# A nanobody against a Fusobacterium single-stranded DNA-binding protein

Target, the single-stranded DNA-binding protein: MNIVTLIGRLTKDPEVKFGNNGKAYARFTLAITRTLNKEEADFINCVAFGKTAELIGEYLKKGNKLGLVGRLQVGSYEKDGEKRLTTDVIVDYIEFLESKSESSTSNEGKKEISKKSEEIPYEDDDEFPF

Starting nanobody: EVQLVESGGGLVEAGGSLRLSCVASGLTGNVIKTAWFRQVPGQEREFVSHIRLKDGSTYYADSVKGRFTISRDNAKNAMYLQMNELKPDDTAVYYCAAKVVRRVSRRYLEIEDFWGQGTQVTVSS

Modelled complex:
Amino acid sequence: MNIVTLIGRLTKDPEVKFGNNGKAYARFTLAITRTLNKEEADFINCVAFGKTAELIGEYLKKGNKLGLVGRLQVGSYEKDGEKRLTTDVIVDYIEFLESKSESSTSNEGKKEISKKSEEIPYEDDDEFPF
Amino acid sequence: EVQLVESGGGLVEAGGSLRLSCVASGLTGNVIKTAWFRQVPGQEREFVSHIRLKDGSTYYADSVKGRFTISRDNAKNAMYLQMNELKPDDTAVYYCAAKVVRRVSRRYLEIEDFWGQGTQVTVSS
């Protein structure tokens, strides 16, 4: 089982890019304050795909608070004869944790507190990327 | 009911131009992106272009880059695809699409995709 749950703030505006088929992906870094030392933070690299990436790019910016569930992906590459490890969290789904008083472009006509099943795609998007 | 209606398709000689239009009605959410796709019968639907409503940024498939231009008219709730230097390979049914975000709850947003019926573009050699 490989599950990661994070709550943190974006260190900068997320980078959203599109492949040749219009498929979105987003890279961002969360700053997560350590429980035992509030002056320290962990900086966790995250990657999202498809609809999740588009939501991140449309609604999140530097300093915004985000909750997510995903999984660790460890990769490696070699440069100058030296092996380097990379660690990314591949986002499965997100929760928007910003206050309503922040400028939001969503249709907030109704107050409703409910939890829905995650319908946001996993790391591999379906065949129809739009 | 959300409806996307394409128009402006037709027959044109190679090297010619066409302008496709897409008019949306019945939208009840926040539209974040509109796009054009095309499909030749028996083949998979191919991405052509999109435009983000937030900042107006555009993106094009390599096969049409430099020849096609996507644009938007917010006042008319309309999107356009200007197609220049048309080639026989551009012959397809062209579809307009829109991504609409709806807030489901305080913490959850959903994206719903809407598609038009398509308009035929035929480029003769």
């Amino acid at each position: 089982m490989n599950i990661v749950t994070l709550i943190g703030r974006l260190t900068k505006d997320p980078e959203v890019k599109f492949g040749n088929n219009g498929k979105a992906y987003a890279r961002f870094t969360l700053a997560i304050t350590r429980t035992l030392n509030k002056e320290e933070a962990d900086f966790i690299n995250c990657v999202a795909f498809g609809k999740t990436a588009e939501l991140i790019g449309e609604y999140l910016k530097k300093g915004n608070k985000l909750g997510l569930v995903g999984r660790l992906q460890v990769g490696s590459y070699e440069k100058d004869g030296e092996k380097r490890l990379t660690t990314d969290v591949i986002v499965d789904y997100i929760e928007f944790l910003e206050s309503k008083s922040e400028s939001s472009t969503s249709n907030e006509g109704k107050k409703e507190i409910s939890k829905k099943s995650e319908e946001i795609p996993y790391e591999d998007d379906d065949e129809f990327p739009f | 009911e959300v409806q996307l209606v394409e128009s402006g398709g037709g027959l044109v000689e190679a090297g010619g131009s066409l302008r496709l239009s897409c008019v949306a009605s019945g939208l009840t959410g926040n539209v974040i992106k509109t796009a054009w796709f095309r499909q030749v019968p028996g083949q998979e639907r191919e991405f052509v272009s999109h435009i983000r409503l937030k900042d107006g940024s555009t993106y094009y498939a390599d096969s049409v880059k430099g020849r096609f231009t996507i644009s938007r008219d917010n006042a008319k709730n309309a999107m356009y695809l200007q197609m220049n230097e048309l080639k026989p390979d551009d012959t397809a049914v062209y579809y307009c699409a829109a991504k609409v975000v709806r807030r489901v709850s305080r913490r959850y947003l959903e994206i719903e995709d809407f598609w038009g019926q398509g308009t035929q573009v035929t480029v003769s050699s």

## The site

The nanobody's CDR3 lay against a helical stretch of the target (K51 to Y59) and the strand carrying E95 and F96. CDR2 covered target F18, and several binder side chains gathered around the target's terminal F130. Numbering runs sequentially along each chain rather than following an antibody scheme.

All structures were computer models, and all binding effects were predicted from them, not measured. Each design was compared with its parent, the best design up to that point, and substitutions always refer to the binder.

## CDR3 and the target helix

With L to A at position 109 and E to P at position 110, binding was predicted to be poorer. The variant could not be placed reliably. Binder L109 had nestled against target L55, Y59 and F96, so alanine probably left that hydrophobic patch underfilled. Removing E110 from near the like-charged target E119 did not compensate.

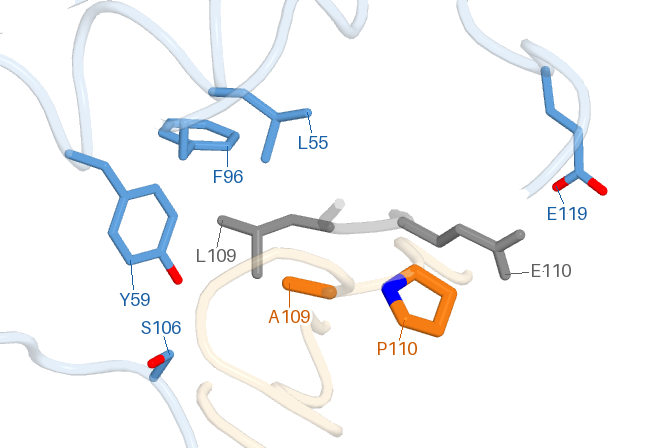
L to A at 109 and E to P at 110 near target L55, Y59, F96 and E119, with old side chains gray, new ones orange and target residues blue throughout the close-ups. Only one of the repeated predictions is pictured each time, with dashes for its possible hydrogen bonds; a bond that most other predictions lack is treated as absent in the text.

The predicted outcome for N to F at position 30 with V to M at position 101 was a loss. Binder N30 had hydrogen-bonded to target Y59, which phenylalanine cannot do, and V101 had touched target L55 and Y59, where methionine may have been too long. No dependable model showed which mattered.

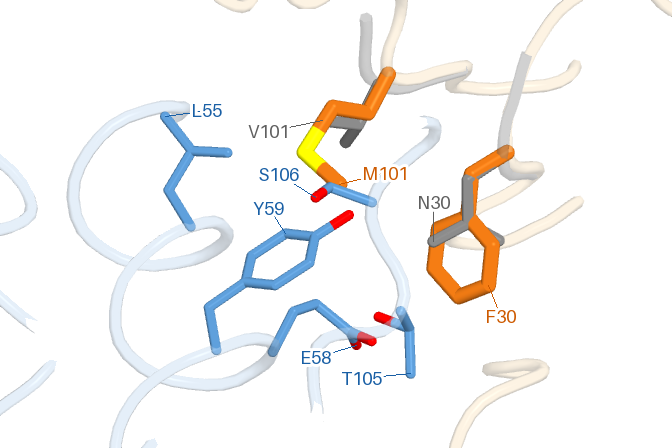
N to F at 30 and V to M at 101 near target L55, E58 and Y59.

Consider A to L at position 97, V to A at position 104 and I to E at position 111, which together worsened predicted binding. The pose was uncertain. Binder A97 had contacted target F130, while V104 only grazed K116. I111 had rested against target K51 and L55, where a carboxylate was plausibly hard to bury.

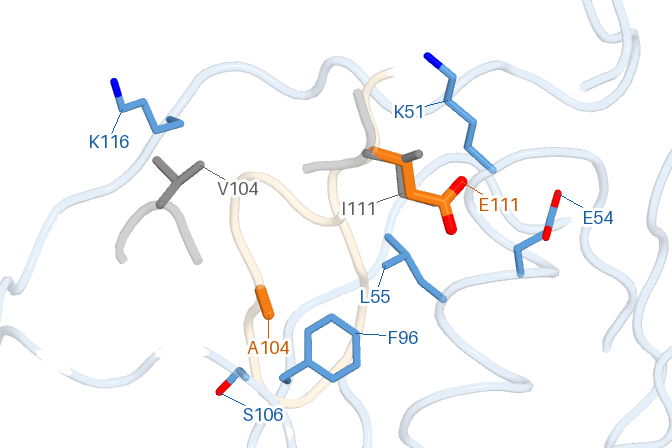
V to A at 104 and I to E at 111 near target K51, L55 and K116.

With T to S at position 28 and S to T at position 105, the modelled interaction suffered. No convincing complex emerged. Neither original residue had held a steady target contact, so the contacts did not explain this result.

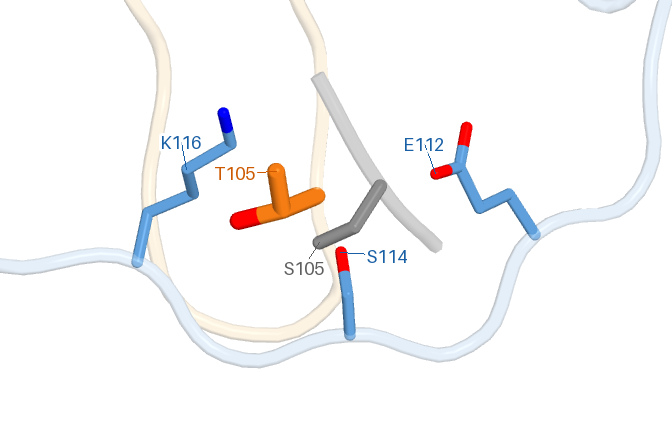
S to T at 105 near target E112, S114 and K116.

Next came K to T at position 54 and I to W at position 111, which hurt predicted binding. Binder K54 had hydrogen-bonded to the backbone of target G57 and leaned on E58. Threonine may have fallen short, and tryptophan may have crowded target K51 and L55, though the pose was unresolved.

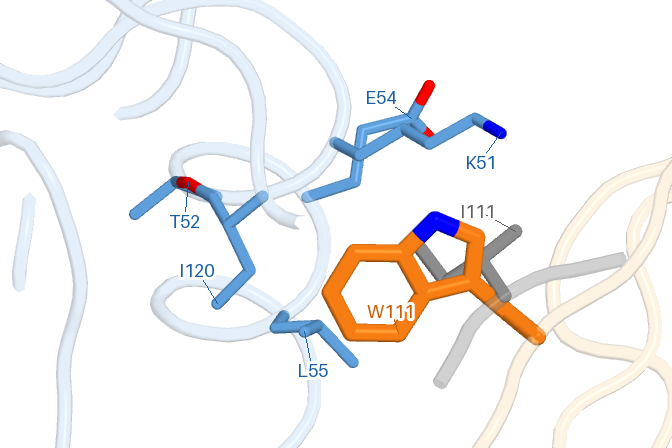
I to W at 111 near target K51, E54 and L55.

## The target's tail and hydrophobic patch

The variant with A to P at position 35 and V to K at position 104 was predicted to bind better, and became the parent. Neither new residue touched the target steadily, but the pose shifted. Binder positions 33, 35, 97 and 99 lost contacts with target F130, while I111 reached target E54 and D113 formed a salt bridge with K51. The gain may have come from this reseating toward the helix.

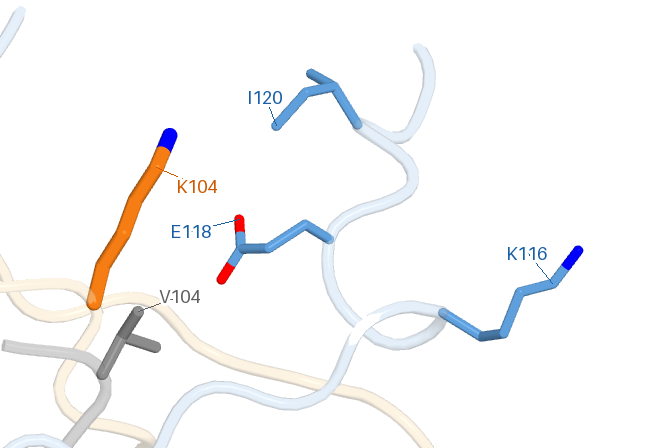
V to K at 104 near target K116, E118 and I120.

With L to F at position 109, I to L at position 111 and E to D at position 112, binding was expected to be poorer. In a different pose, binder F109 still met target L55, Y59 and F96, while L111 kept K51 and L55 but lost E54. Position 112 stayed uninvolved. Hydrophobicity alone seemed insufficient here, and shape probably mattered too.

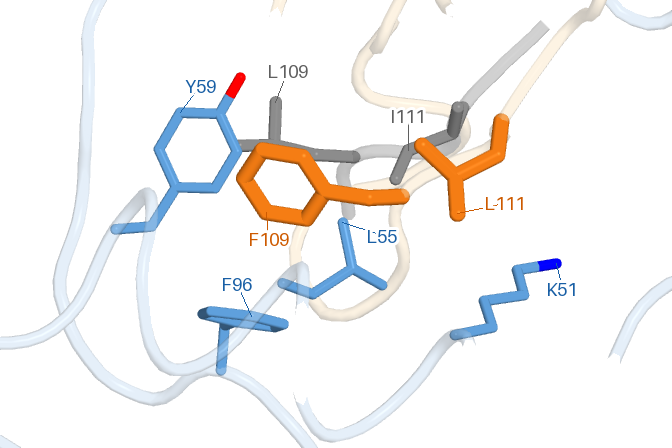
L to F at 109 and I to L at 111 near target K51, L55, Y59 and F96.

The computed outcome for R to H at position 52 with L to F at position 109 was a loss. The binding mode was unclear. Binder R52 had formed a salt bridge with target E58 and a hydrogen bond to the G57 backbone, which the shorter, mostly neutral histidine would struggle to keep. F109 may also have contributed.

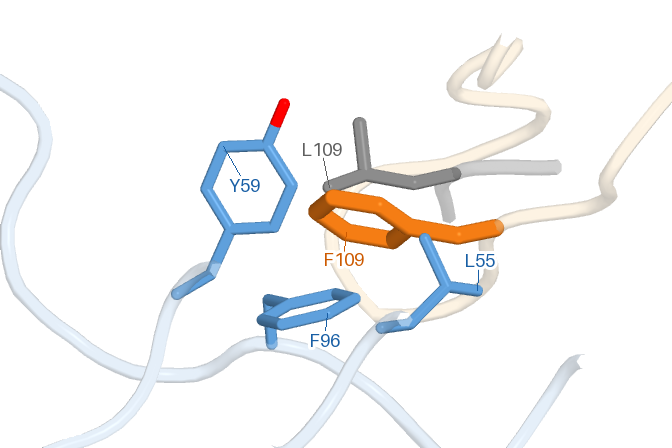
L to F at 109 near target L55, Y59 and F96.

Consider I to Q at position 32, Y to F at position 108 and L to S at position 109, which greatly worsened predicted binding. Binder I32 had lain against target E58, and Y108 had hydrogen-bonded to E95. No trustworthy pose remained, but a small polar serine was a likely mismatch for target L55, Y59 and F96.

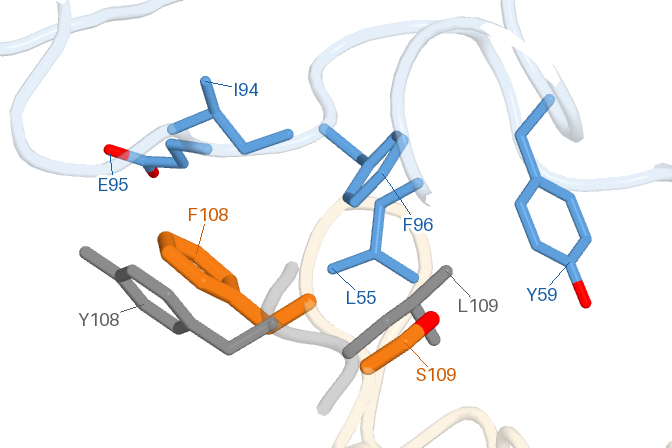
Y to F at 108 and L to S at 109 near target L55, Y59, E95 and F96.

## The F18 strand and the helix around K51

With Y to W at position 59, R to Y at position 102 and K to R at position 104, the modelled interaction was essentially unaffected, and the parent stayed. Binder W59 covered target F18 as tyrosine had, suggesting room for a larger ring. Positions 102 and 104 had no steady partners, and a pose shift separated binder I111 from target E54.

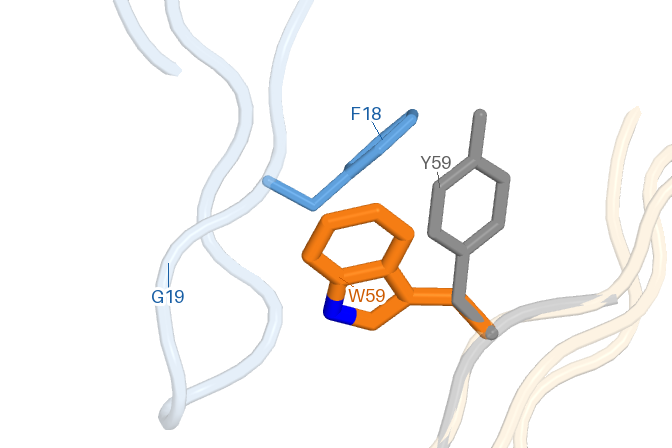
Y to W at 59 near target F18 and G19.

Next came K to L at position 99 and I to V at position 111, which helped predicted binding and were carried forward. Binder L99 lay against target E54 as lysine had, so that contact apparently needed no positive charge. V111 kept target K51 and L55 but released E54, against which binder K33 now settled. The smaller side chains may have allowed a closer fit in the shifted pose.

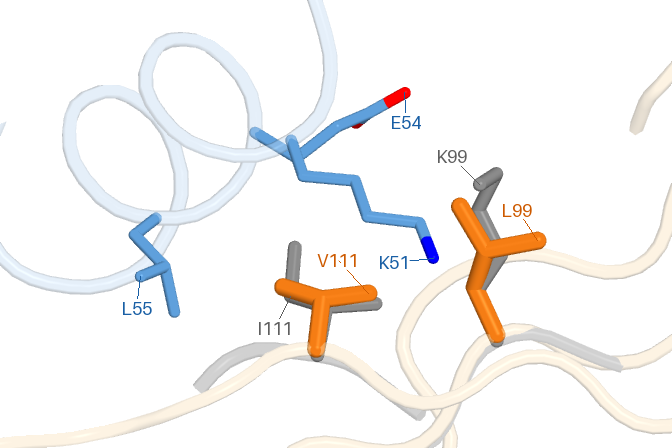
K to L at 99 and I to V at 111 near target K51, E54 and L55.

The variant with Y to F at position 59 and R to Q at position 103 was predicted to bind about as well, and was not kept. The pose shifted, and binder F59 stayed against target F18 and G19 without tyrosine's hydrogen bonds to their backbone. The ring therefore seemed more important than the hydroxyl. Position 103 had no steady contact before or after.

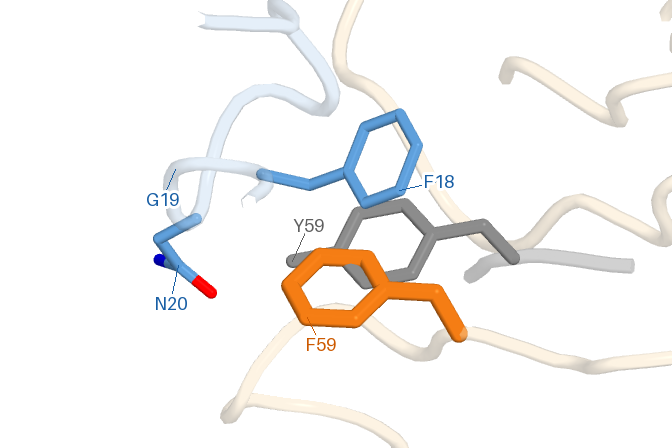
Y to F at 59 near target F18, G19 and N20.

With N to T at position 30 and V to D at position 111, binding was expected to be far poorer. No reliable complex was obtained. The hydrogen bond from binder N30 to target Y59 was at risk, and aspartate put a charge against target L55, a likely cost that the nearby K51 apparently did not offset.

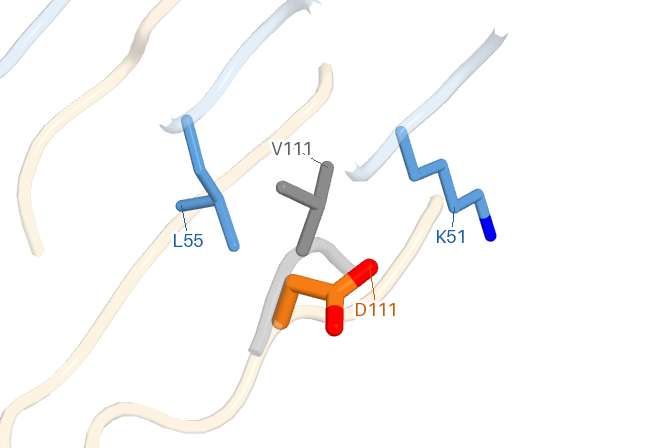
V to D at 111 near target K51 and L55.

## Charged contacts and the loop margins

The predicted outcome for K to L at position 33, K to D at position 104 and R to F at position 107 was a large loss. The placement was indeterminate. Binder K33 and R107 had formed salt bridges with target E54 and E95, respectively, and neither replacement could. Position 104 had been free, though aspartate further reduced the positive charge facing an acidic site.

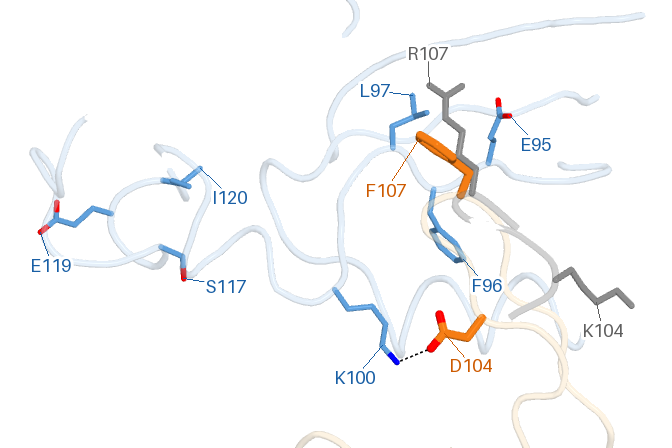
K to D at 104 and R to F at 107 near target E95, F96, L97 and E119.

Consider G to S at position 29 and K to V at position 104, which left predicted binding about the same and were not kept. Neither position engaged the target steadily. Binder N30 lost its hydrogen bond to target Y59, and K54 its nonpolar contact with E58, at no evident cost. This suggested that the lysine at 104 had contributed little.

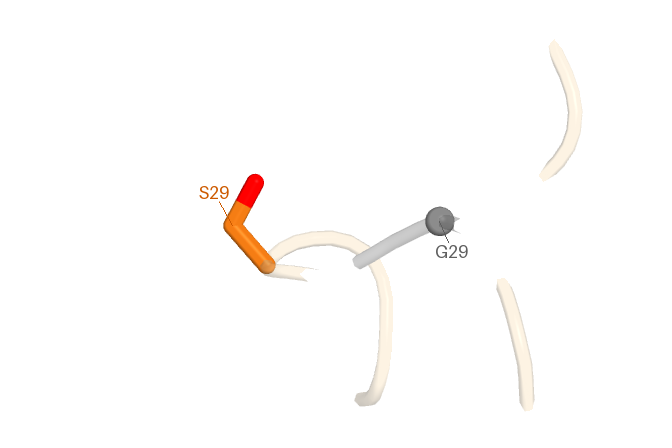
G to S at 29, with no target residue close enough to draw.

With N to S at position 30, H to P at position 50 and V to T at position 111, the modelled interaction suffered badly. No firm pose was found. Binder N30 had bonded to target Y59, and H50 had contacted F18. Proline could have distorted the binder's strand, while threonine, although valine's size, brought a hydroxyl toward target L55.

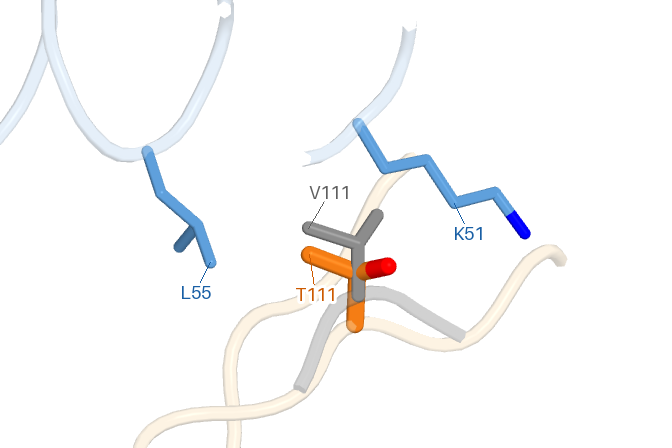
V to T at 111 near target K51 and L55.

Next came L to I at position 99, R to I at position 102 and D to I at position 113, which sharply hurt predicted binding. Binder R102 had lacked a steady partner, but replacing D113 removed the charge that paired with target K51. A branched I99 may also have fitted poorly against target E54, although the pose was too uncertain to tell.

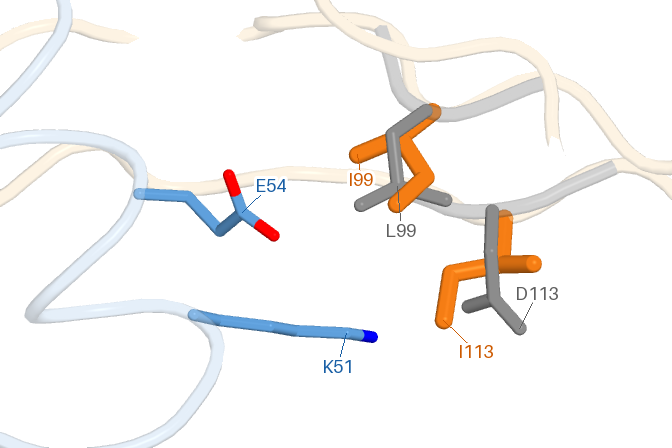
L to I at 99 and D to I at 113 near target K51 and E54.

The variant with G to S at position 29, T to M at position 34 and Y to R at position 108 was predicted to bind better, and was kept. Binder S29 and M34 made no steady contact, and R108 lay against target Y93 and E95 as tyrosine had. Binder N30 lost its bond to target Y59, R52 left F18, and K54 lost its bond to the G57 backbone. Arginine may have suited the acidic surroundings, but it formed no salt bridge, and the contacts left the gain unexplained.

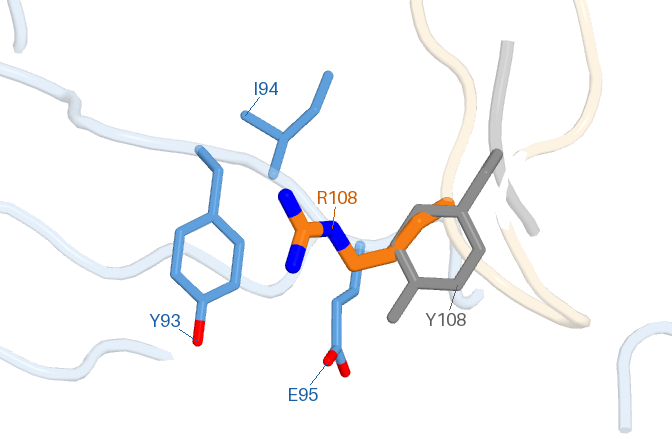
Y to R at 108 near target Y93, I94 and E95.

## The assembled interface

That last design was the best overall, with predicted binding far better than the start and a moderately confident interface. It carried S29, M34, P35, L99, K104, R108 and V111.

Final nanobody: EVQLVESGGGLVEAGGSLRLSCVASGLTSNVIKMPWFRQVPGQEREFVSHIRLKDGSTYYADSVKGRFTISRDNAKNAMYLQMNELKPDDTAVYYCAALVVRRKSRRRLEVEDFWGQGTQVTVSS

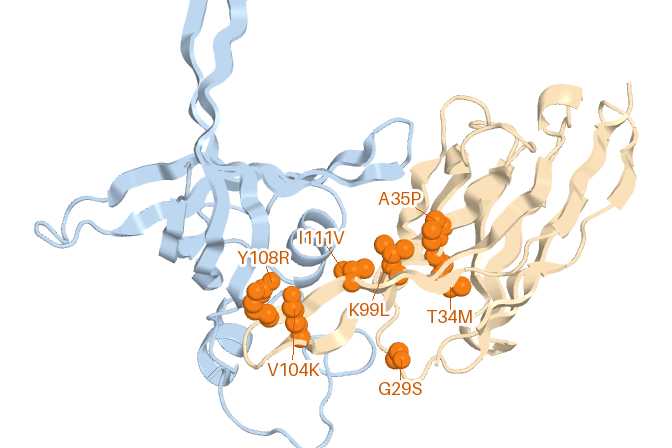
The final complex, with the target pale blue, the binder pale orange and side chains that differ from the start as orange spheres.

## What the target wants

The predictions favored compact hydrophobic side chains against target L55, Y59 and F96: leucine at binder position 109 and valine at 101 and 111. Around them, they favored the salt bridges from binder K33 to target E54, R52 to E58 and D113 to K51, along with the backbone pairing of R107 with target F96. The best design also set L99 against target E54 and R108 against Y93 and E95. Binder position 59 accommodated tyrosine, phenylalanine or tryptophan over target F18, and the original cluster around target F130 appeared dispensable.

The predictions disfavored designs that shrank or enlarged L109, put a polar, charged or bulky residue at 111, or removed those salt bridges. Because every design combined substitutions, these preferences remain inferences about individual positions.